# Fitting an antibody to a RusA endonuclease

A surface that mixes exposed hydrocarbon with charges of both signs sets a binder two tasks at once: it must cover the nonpolar groups, and it must offer partners to the polar groups it displaces from water. The site studied here is such a surface, formed by helices and loops of a bacterial RusA family crossover junction endodeoxyribonuclease.

Target sequence: MLPFEFIVTGSPVSLQTNNRTLLQNWKAKVRQAALDRLPVGASPIITPVRVIIAHYYKRQPPDIDNIIKPIIDGLNLVVYADDKQVTDLIVKRRNLKSLVNVQTIPAIIAQAFANDEPFVYVKIDVASEPFEL

Starting antibody Fv: VH: EVQLQESGPSLVKPSQTLSLTCSVTGDSVTNQAWSWIRKFPGNKLEYMGYITASGSTYYHPSLKSRISITRDTSKNQYYLQLNSVTTEDTATYYCASALGTVWGAGTTVTVSS VL: DIVLTQSPATLSVTPGDSVSLSCRASQSVVIDIHWYQQKSHESPRLLIKYGKTRLSGIPSRFSGSGSGTDFTLSINSVETEDFGMYFCQQFDDDHSTFGGGTKLEIK

Computed backbone of the complex, before any changes:
Amino acid sequence: MLPFEFIVTGSPVSLQTNNRTLLQNWKAKVRQAALDRLPVGASPIITPVRVIIAHYYKRQPPDIDNIIKPIIDGLNLVVYADDKQVTDLIVKRRNLKSLVNVQTIPAIIAQAFANDEPFVYVKIDVASEPFEL
Amino acid sequence: EVQLQESGPSLVKPSQTLSLTCSVTGDSVTNQAWSWIRKFPGNKLEYMGYITASGSTYYHPSLKSRISITRDTSKNQYYLQLNSVTTEDTATYYCASALGTVWGAGTTVTVSS
Amino acid sequence: DIVLTQSPATLSVTPGDSVSLSCRASQSVVIDIHWYQQKSHESPRLLIKYGKTRLSGIPSRFSGSGSGTDFTLSINSVETEDFGMYFCQQFDDDHSTFGGGTKLEIK
Repeated sequence: MLPFEFIVTGSPVSLQTNNRTLLQNWKAKVRQAALDRLPVGASPIITPVRVIIAHYYKRQPPDIDNIIKPIIDGLNLVVYADDKQVTDLIVKRRNLKSLVNVQTIPAIIAQAFANDEPFVYVKIDVASEPFEL
Repeated sequence: EVQLQESGPSLVKPSQTLSLTCSVTGDSVTNQAWSWIRKFPGNKLEYMGYITASGSTYYHPSLKSRISITRDTSKNQYYLQLNSVTTEDTATYYCASALGTVWGAGTTVTVSS
Repeated sequence: DIVLTQSPATLSVTPGDSVSLSCRASQSVVIDIHWYQQKSHESPRLLIKYGKTRLSGIPSRFSGSGSGTDFTLSINSVETEDFGMYFCQQFDDDHSTFGGGTKLEIK
């Protein structure tokens, strides 16, 4: 089942928000987006994983480190059995207004990019080899 | 095929500690999240809590002061401990996977003097 | 805590009838509702997860719908083996609560 990729439309909620309902709704939105893409009968992964998160924003994004935990927690018990399995994490932030003359757009991103609204790309893959830096 | 089996006493006196064991076969206890759920007389269900694959625990707020869920990976078992029981803790107790895909048969525990 | 209100408490039907069971959450749970069946002297059985996803082996006459606060379990053409208790559950990786249940019984 790896690599597993999906898109969550909208802007991520910061871990530092005072609004618990907003945070829980964002986690559920992440979970829904993953569930919509999971293969029929898929079981959660039980081995170490690498997670890539790319936030494509238009204005005023949250600090990059504050978007991590809500997304990882939203996938707990769905994509992987325990978020402690996330041993590798790559987080990116990209300004949609700065993306011009793009030669190649990955198919999974193409429609979200064409909509010109914020979104988050998520990829779960096999964890890196132990000494790969 | 994963199977779960509860074991423990059927009668516990008030103020004592209820201790139950869930034996897991067909999978390692470290490969999933596992829960305890109880059904009261009158058909009300309560999700008591669960233990994650890595060993973290989450408990129902009303039970947090007196519940403990633990595991023993060498025996492939996980456990419920409920302190200071009252007659209101009389119920059928189930072990189950955290998302309810697999259940034990249940064990009825009566709290009475 | 999130309170789940199930209605009706009892639903009396004849085999072949189609029915809808309601679960209302006290606040939005988006899609985090799961449906269980429990027959007399049996353990609960998960039918539907995340509002609409039927588990493998569950007959297609069972379906789930709804999002946010209002959720429905539908049974098209009730069969004799369908009589029993039905519970909804909220589970959002942090808390879990069950509804009070709906008893589906023969008329």

Heavy-chain and light-chain residues carry the prefixes H: and L: and are numbered sequentially along each chain; unprefixed residues belong to the target. Each variant is built from, and compared with, the current lead. All structures and binding effects are computed, and only experiments could confirm them.

## 1. H:A53->L and L:I33->L

With H:A53->L and L:I33->L, predicted affinity is higher, and this variant becomes the current lead. In CDR-H2, alanine only grazes A81 and D82, whereas leucine reaches far enough to rest against I46 and A81. Position L:33, in CDR-L1, makes no lasting target contact with either side chain. Added hydrophobic burial at H:53 is the likelier explanation, although the mutations are not tested separately.

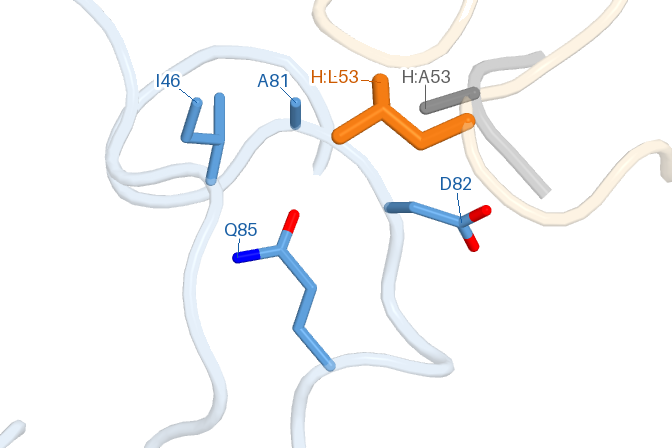
H:A53->L is shown near I46, A81, D82 and Q85, with the old side chain gray, the new one orange and target residues blue. Throughout, dashed lines are the polar contacts of just the one model drawn; some don't hold up in repeat predictions, and the text doesn't count them.

## 2. H:A33->P

H:A33->P leaves predicted binding essentially unchanged, so the current lead stays. The proline ring in CDR-H1 lies against L77, which alanine hardly reaches, but L:D94 loses its salt bridge to R20. The gain and loss may cancel, or both may be minor.

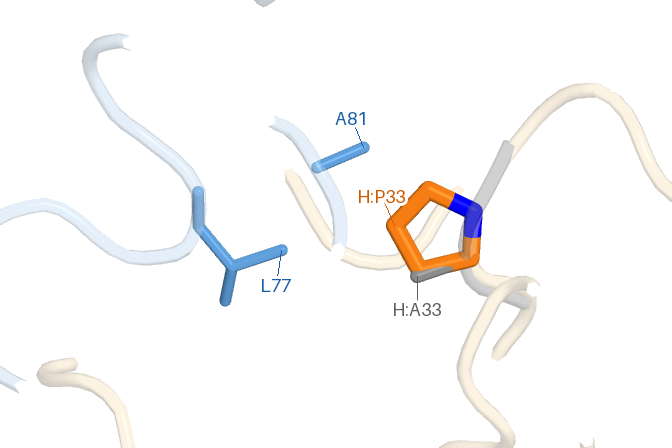
H:A33->P is shown beside L77 and A81.

## 3. L:D32->N

The L:D32->N variant is predicted to bind much more weakly and is set aside. In the current lead, this CDR-L1 aspartate forms a salt bridge with R31. Asparagine keeps the shape but removes the charge, and the complex can no longer be modelled reliably. This suggests that the ion pair matters in this version of the interface.

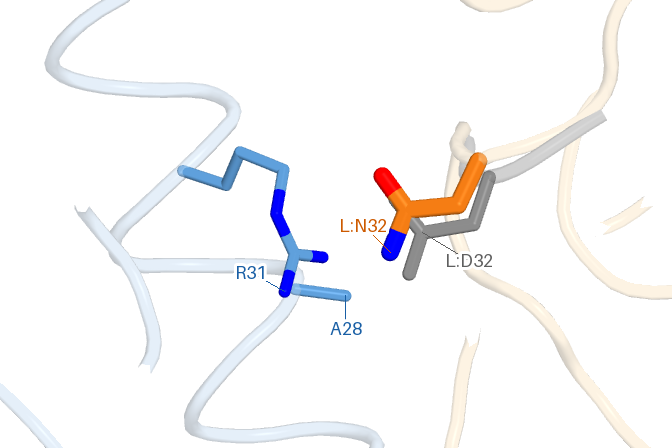
L:D32->N is shown near A28 and R31, with the variant overlaid on the earlier design's pose.

## 4. H:S54->T and L:D94->Y

Combining H:S54->T with L:D94->Y lowers predicted affinity, and neither is kept. In CDR-H2, threonine preserves a hydrogen bond to D82 and contact with K84, but the backbone hydrogen bond to D82 disappears, perhaps because the extra methyl group crowds the loop. In CDR-L3, tyrosine exchanges the R20 salt bridge for a hydrogen bond to D73. Either change could be responsible.

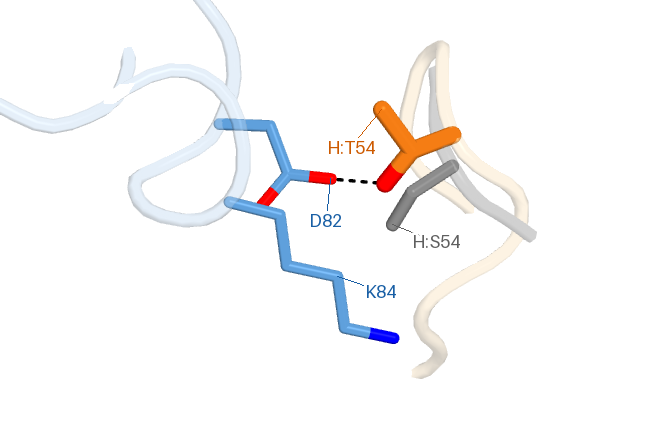
H:S54->T is shown with D82 and K84.

## 5. H:T52->F and L:S28->R

Predicted binding is far weaker with H:T52->F and L:S28->R, which are discarded. The CDR-H2 threonine sits against D82 and hydrogen-bonds to it, while the CDR-L1 serine only brushes N25. The variant has no dependable binding geometry. Placing a bulky ring with no hydroxyl beside a carboxylate is a plausible cause, but the arginine may contribute too.

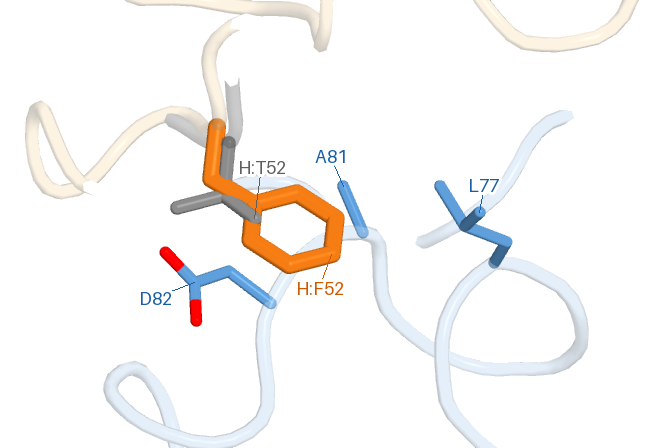
H:T52->F is shown near L77, A81 and D82.

## 6. L:D93->E and L:H95->N

The CDR-L3 mutations L:D93->E and L:H95->N make no appreciable difference to predicted affinity and are not adopted. Glutamate, like aspartate, pairs with K27 while lying near the like-charged D73, so the longer side chain preserves both attraction and repulsion. At L:95, only a marginal contact with R20 is lost.

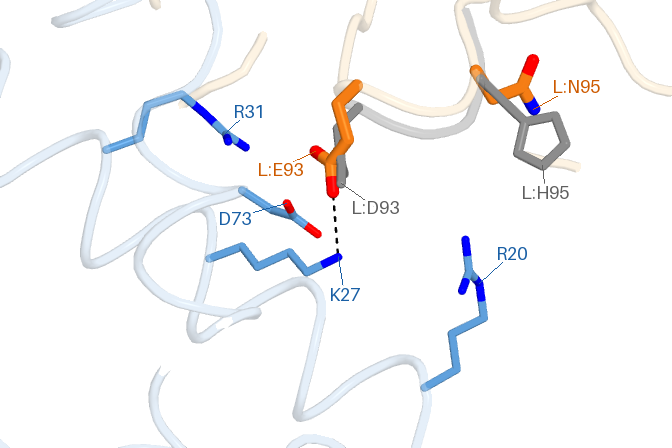
L:D93->E and L:H95->N are shown with R20, K27, R31 and D73.

## 7. L:R54->L

With L:R54->L, the antibody is predicted to bind about as tightly as before, and the current lead stands. Neither side chain at this CDR-L2 position engages the target consistently, which probably explains why removing a charge matters so little. Elsewhere, L:D93 comes to rest against D73.

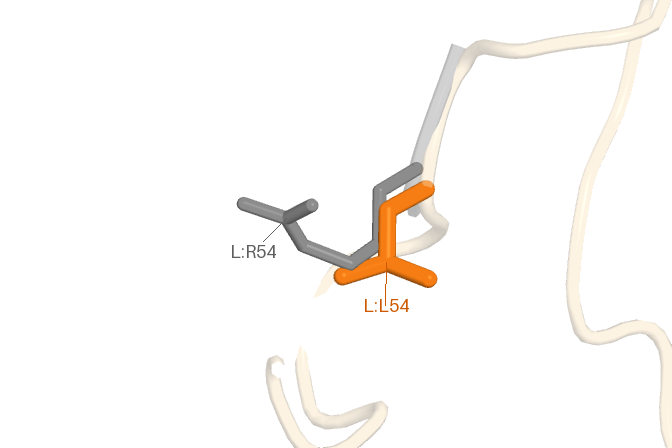
L:R54->L is shown with no target residue close enough to draw.

## 8. L:Y50->L and L:D93->R

Predicted affinity is much lower for L:Y50->L with L:D93->R, and the pair is dropped. The CDR-L2 tyrosine lays its broad ring against R31 and L35, a surface that leucine may cover poorly. Reversing the charge at L:93 could attract D73, but it removes the partner of K27. No trustworthy complex emerges to show which mutation costs more.

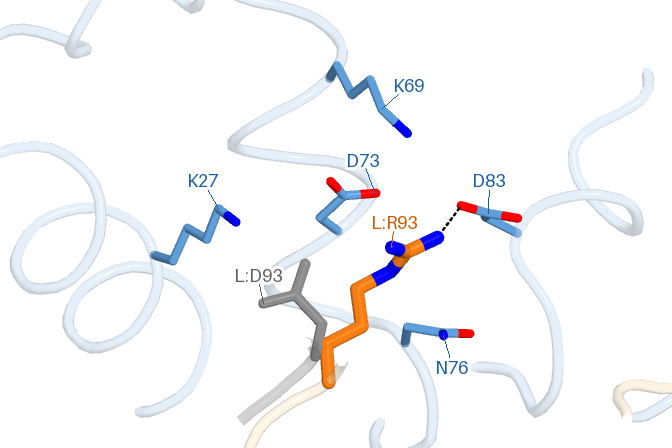
L:D93->R is shown among K27, K69, D73, N76 and D83.

## 9. L:Y50->P

On its own, L:Y50->P makes predicted binding far weaker, and the tyrosine stays. Again the model cannot place the antibody with confidence. Proline is too compact to span R31 and L35, and it also constrains the backbone, so lost packing, loop distortion or both could be at work.

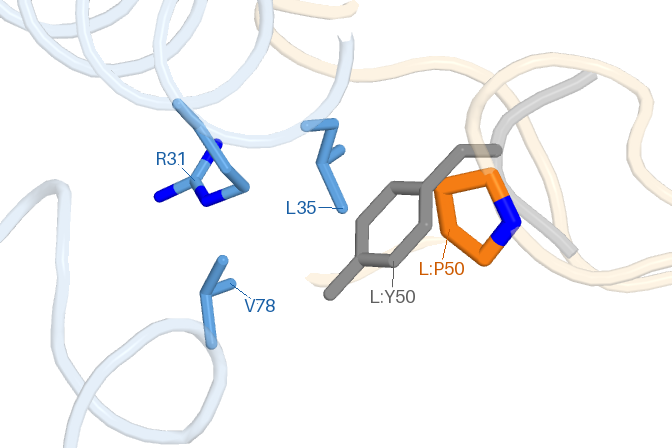
L:Y50->P is shown near R31, L35 and V78, with the variant overlaid on the earlier design's pose.

## 10. L:D92->N and L:D94->F

The variant carrying L:D92->N and L:D94->F is predicted to bind more weakly and goes no further. L:92 gives up its hydrogen bond to Q24, only skimming Q24 and R31. Phenylalanine at L:94 leaves R20 and lies against D73, an awkward neighbour for a nonpolar ring. L:F91 also loses contact with L77. Removing both negative charges plausibly makes CDR-L3 a poorer match for this largely basic patch.

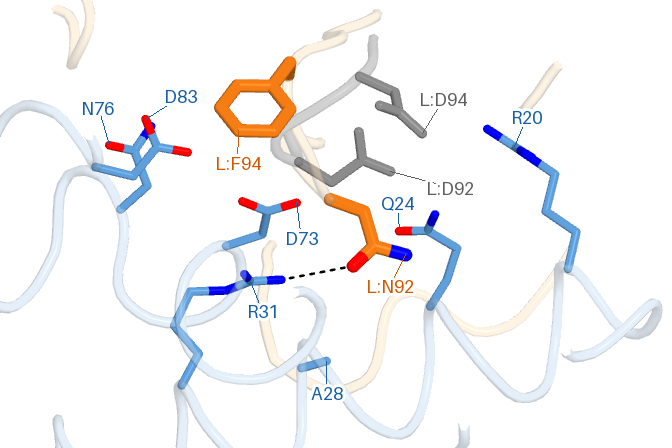
L:D92->N and L:D94->F are shown with R20, Q24, A28, R31, D73, N76 and D83.

## 11. L:V30->A and L:G51->R

Predicted binding is stronger with L:V30->A and L:G51->R, and both enter the current lead. In CDR-L1, valine contacts N25 and A28, whereas the smaller alanine sits against Q24. In CDR-L2, arginine reaches out to hydrogen-bond with Q32, where glycine makes no persistent contact.

The surroundings shift as well. L:S28 gains a backbone hydrogen bond to Q24, and L:I31 settles against A28 and R31. Meanwhile, H:Y50 leaves L77, and the salt bridges from L:D93 to K27 and L:D94 to R20 open. A closer fit along the target helix appears to outweigh these losses, though neither mutation can be credited alone.

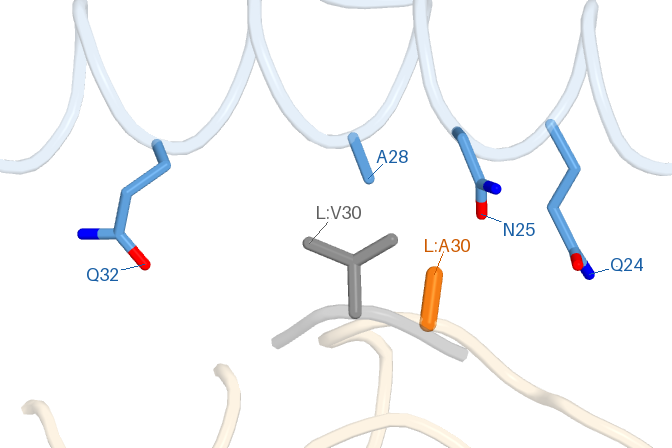
L:V30->A is shown with Q24, N25, A28 and Q32.

## 12. H:L53->N and H:L99->I

Together, H:L53->N and H:L99->I weaken predicted binding, so both leucines remain. Asparagine trades the nonpolar contacts with I46 and A81 for a hydrogen bond to Q85. H:T52 gains contact with D82, but H:S54 loses its backbone hydrogen bond to that residue. Since isoleucine in CDR-H3 still touches L77, the CDR-H2 change is the likelier cause: a surface hydrogen bond competes with water and may not repay lost hydrophobic burial.

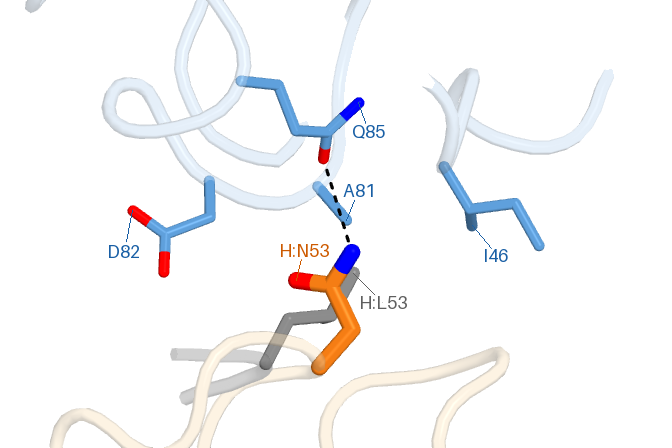
H:L53->N is shown near I46, A81, D82 and Q85.

## 13. L:D32->N

Introduced into the current lead, L:D32->N raises predicted affinity and is carried forward. Asparagine holds R31 by a hydrogen bond in place of the salt bridge. L:D92 now pairs with both K27 and R31, while L:D93 regains K27 and escapes its close approach to D73.

The same mutation is strongly unfavorable in variant 3, whose background differs only in lacking L:V30->A and L:G51->R. Those changes presumably let CDR-L3 take over the pairing with R31, making a charge at L:32 dispensable.

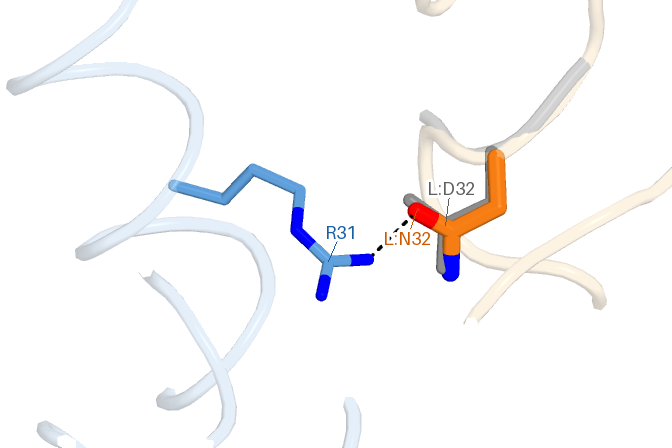
L:D32->N is shown beside R31.

## 14. L:S56->N

Predicted affinity holds level with L:S56->N, which is not retained. Serine and asparagine at this CDR-L2 position both make only glancing contact with V40 and G41. Exchanging small polar groups at the rim probably changes little about what is buried.

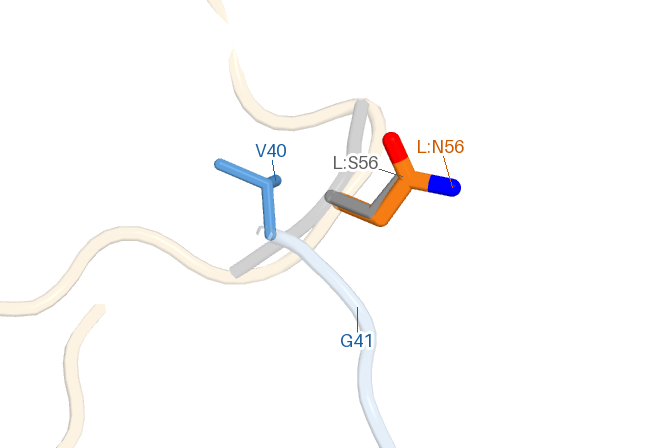
L:S56->N is shown near V40 and G41.

## 15. L:Y50->G and L:R51->Y

With L:Y50->G and L:R51->Y, the antibody is predicted to bind far more weakly, and the current lead is kept. Glycine removes the ring that by now covers R31, L35 and V78, while tyrosine replaces the arginine bonded to Q32. No credible bound arrangement is found. An aromatic ring one position along apparently cannot make up for these losses.

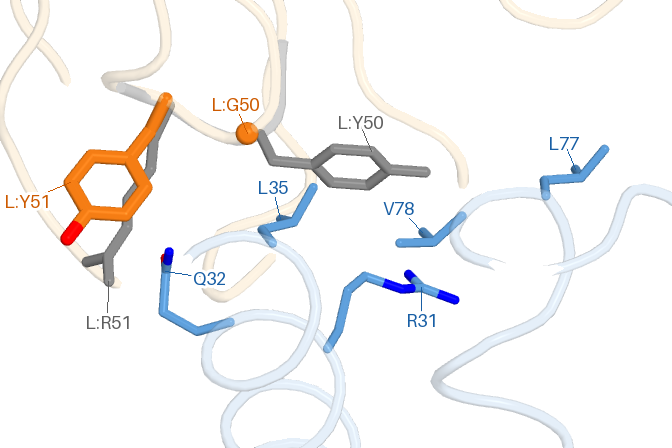
L:Y50->G and L:R51->Y are shown near R31, Q32, L35, L77 and V78, with the variant overlaid on the earlier design's pose.

## 16. H:L99->D and L:F91->W

H:L99->D with L:F91->W gives much lower predicted affinity, and neither is adopted. Aspartate in CDR-H3 loses the leucine's hold on L77, as expected of a charge facing hydrocarbon. Tryptophan in CDR-L3 still contacts L77, but neighbouring L:D92 exchanges its salt bridges with K27 and R31 for a hydrogen bond to Q24. Both lost nonpolar contact and displacement by the larger ring could contribute.

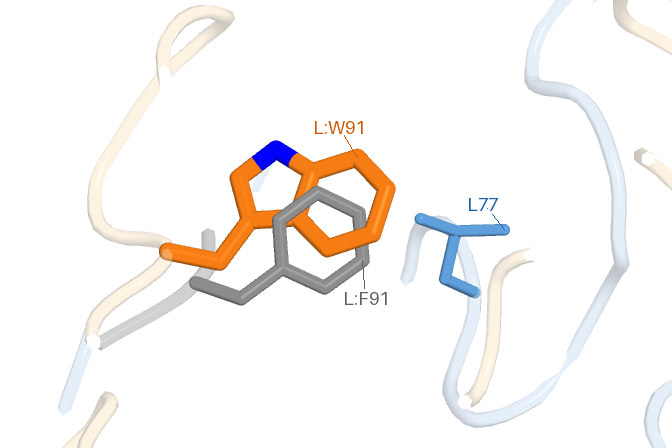
L:F91->W is shown beside L77.

## The resulting design

The best design is variant 13, which carries H:A53->L, L:V30->A, L:D32->N, L:I33->L and L:G51->R. It is predicted to bind far more tightly than the starting antibody, with a confidently modelled interface.

Final sequences: VH: EVQLQESGPSLVKPSQTLSLTCSVTGDSVTNQAWSWIRKFPGNKLEYMGYITLSGSTYYHPSLKSRISITRDTSKNQYYLQLNSVTTEDTATYYCASALGTVWGAGTTVTVSS VL: DIVLTQSPATLSVTPGDSVSLSCRASQSVAINLHWYQQKSHESPRLLIKYRKTRLSGIPSRFSGSGSGTDFTLSINSVETEDFGMYFCQQFDDDHSTFGGGTKLEIK

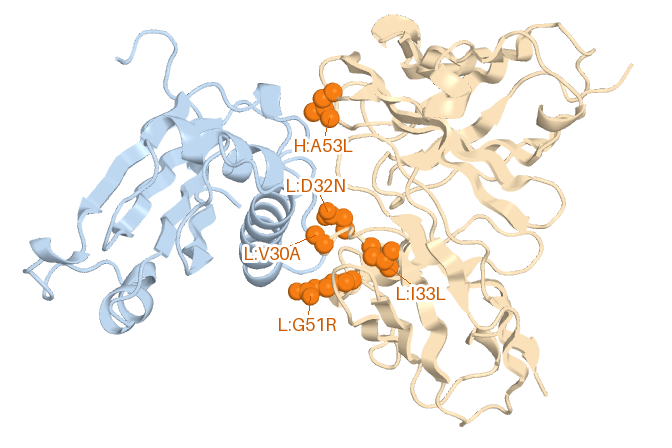
The whole final complex is shown with the target pale blue, the binder pale orange and side chains that differ from the start as orange spheres.

## What this target asks of a binder

The predictions favor nonpolar cover for the target's exposed hydrocarbon: leucine at H:53 against I46 and A81, H:L99 and L:F91 around L77, and tyrosine at L:50 across R31, L35 and V78. Around D82 and K84, they favor the small hydroxyl-bearing residues H:T52, H:S54 and H:S56.

Along the helix from Q24 to Q32, the preferred combination is a small L:A30 with a long hydrogen-bond donor, L:R51, supported by L:S28 and L:I31. K27 and R31 are best met by the carboxylates of L:D92 and L:D93. Neutral asparagine is favored at L:32 only in the setting where L:D92 can pair with R31.

The predictions argue against replacing L:Y50 or leaving R31 without an acidic partner. Less directly, because the mutations come in pairs, they discourage extra bulk beside D82, polar residues at H:53 or H:99, and aromatic rings at L:94. The substitutions tried at the peripheral positions L:54, L:56 and L:95 offer no predicted gain.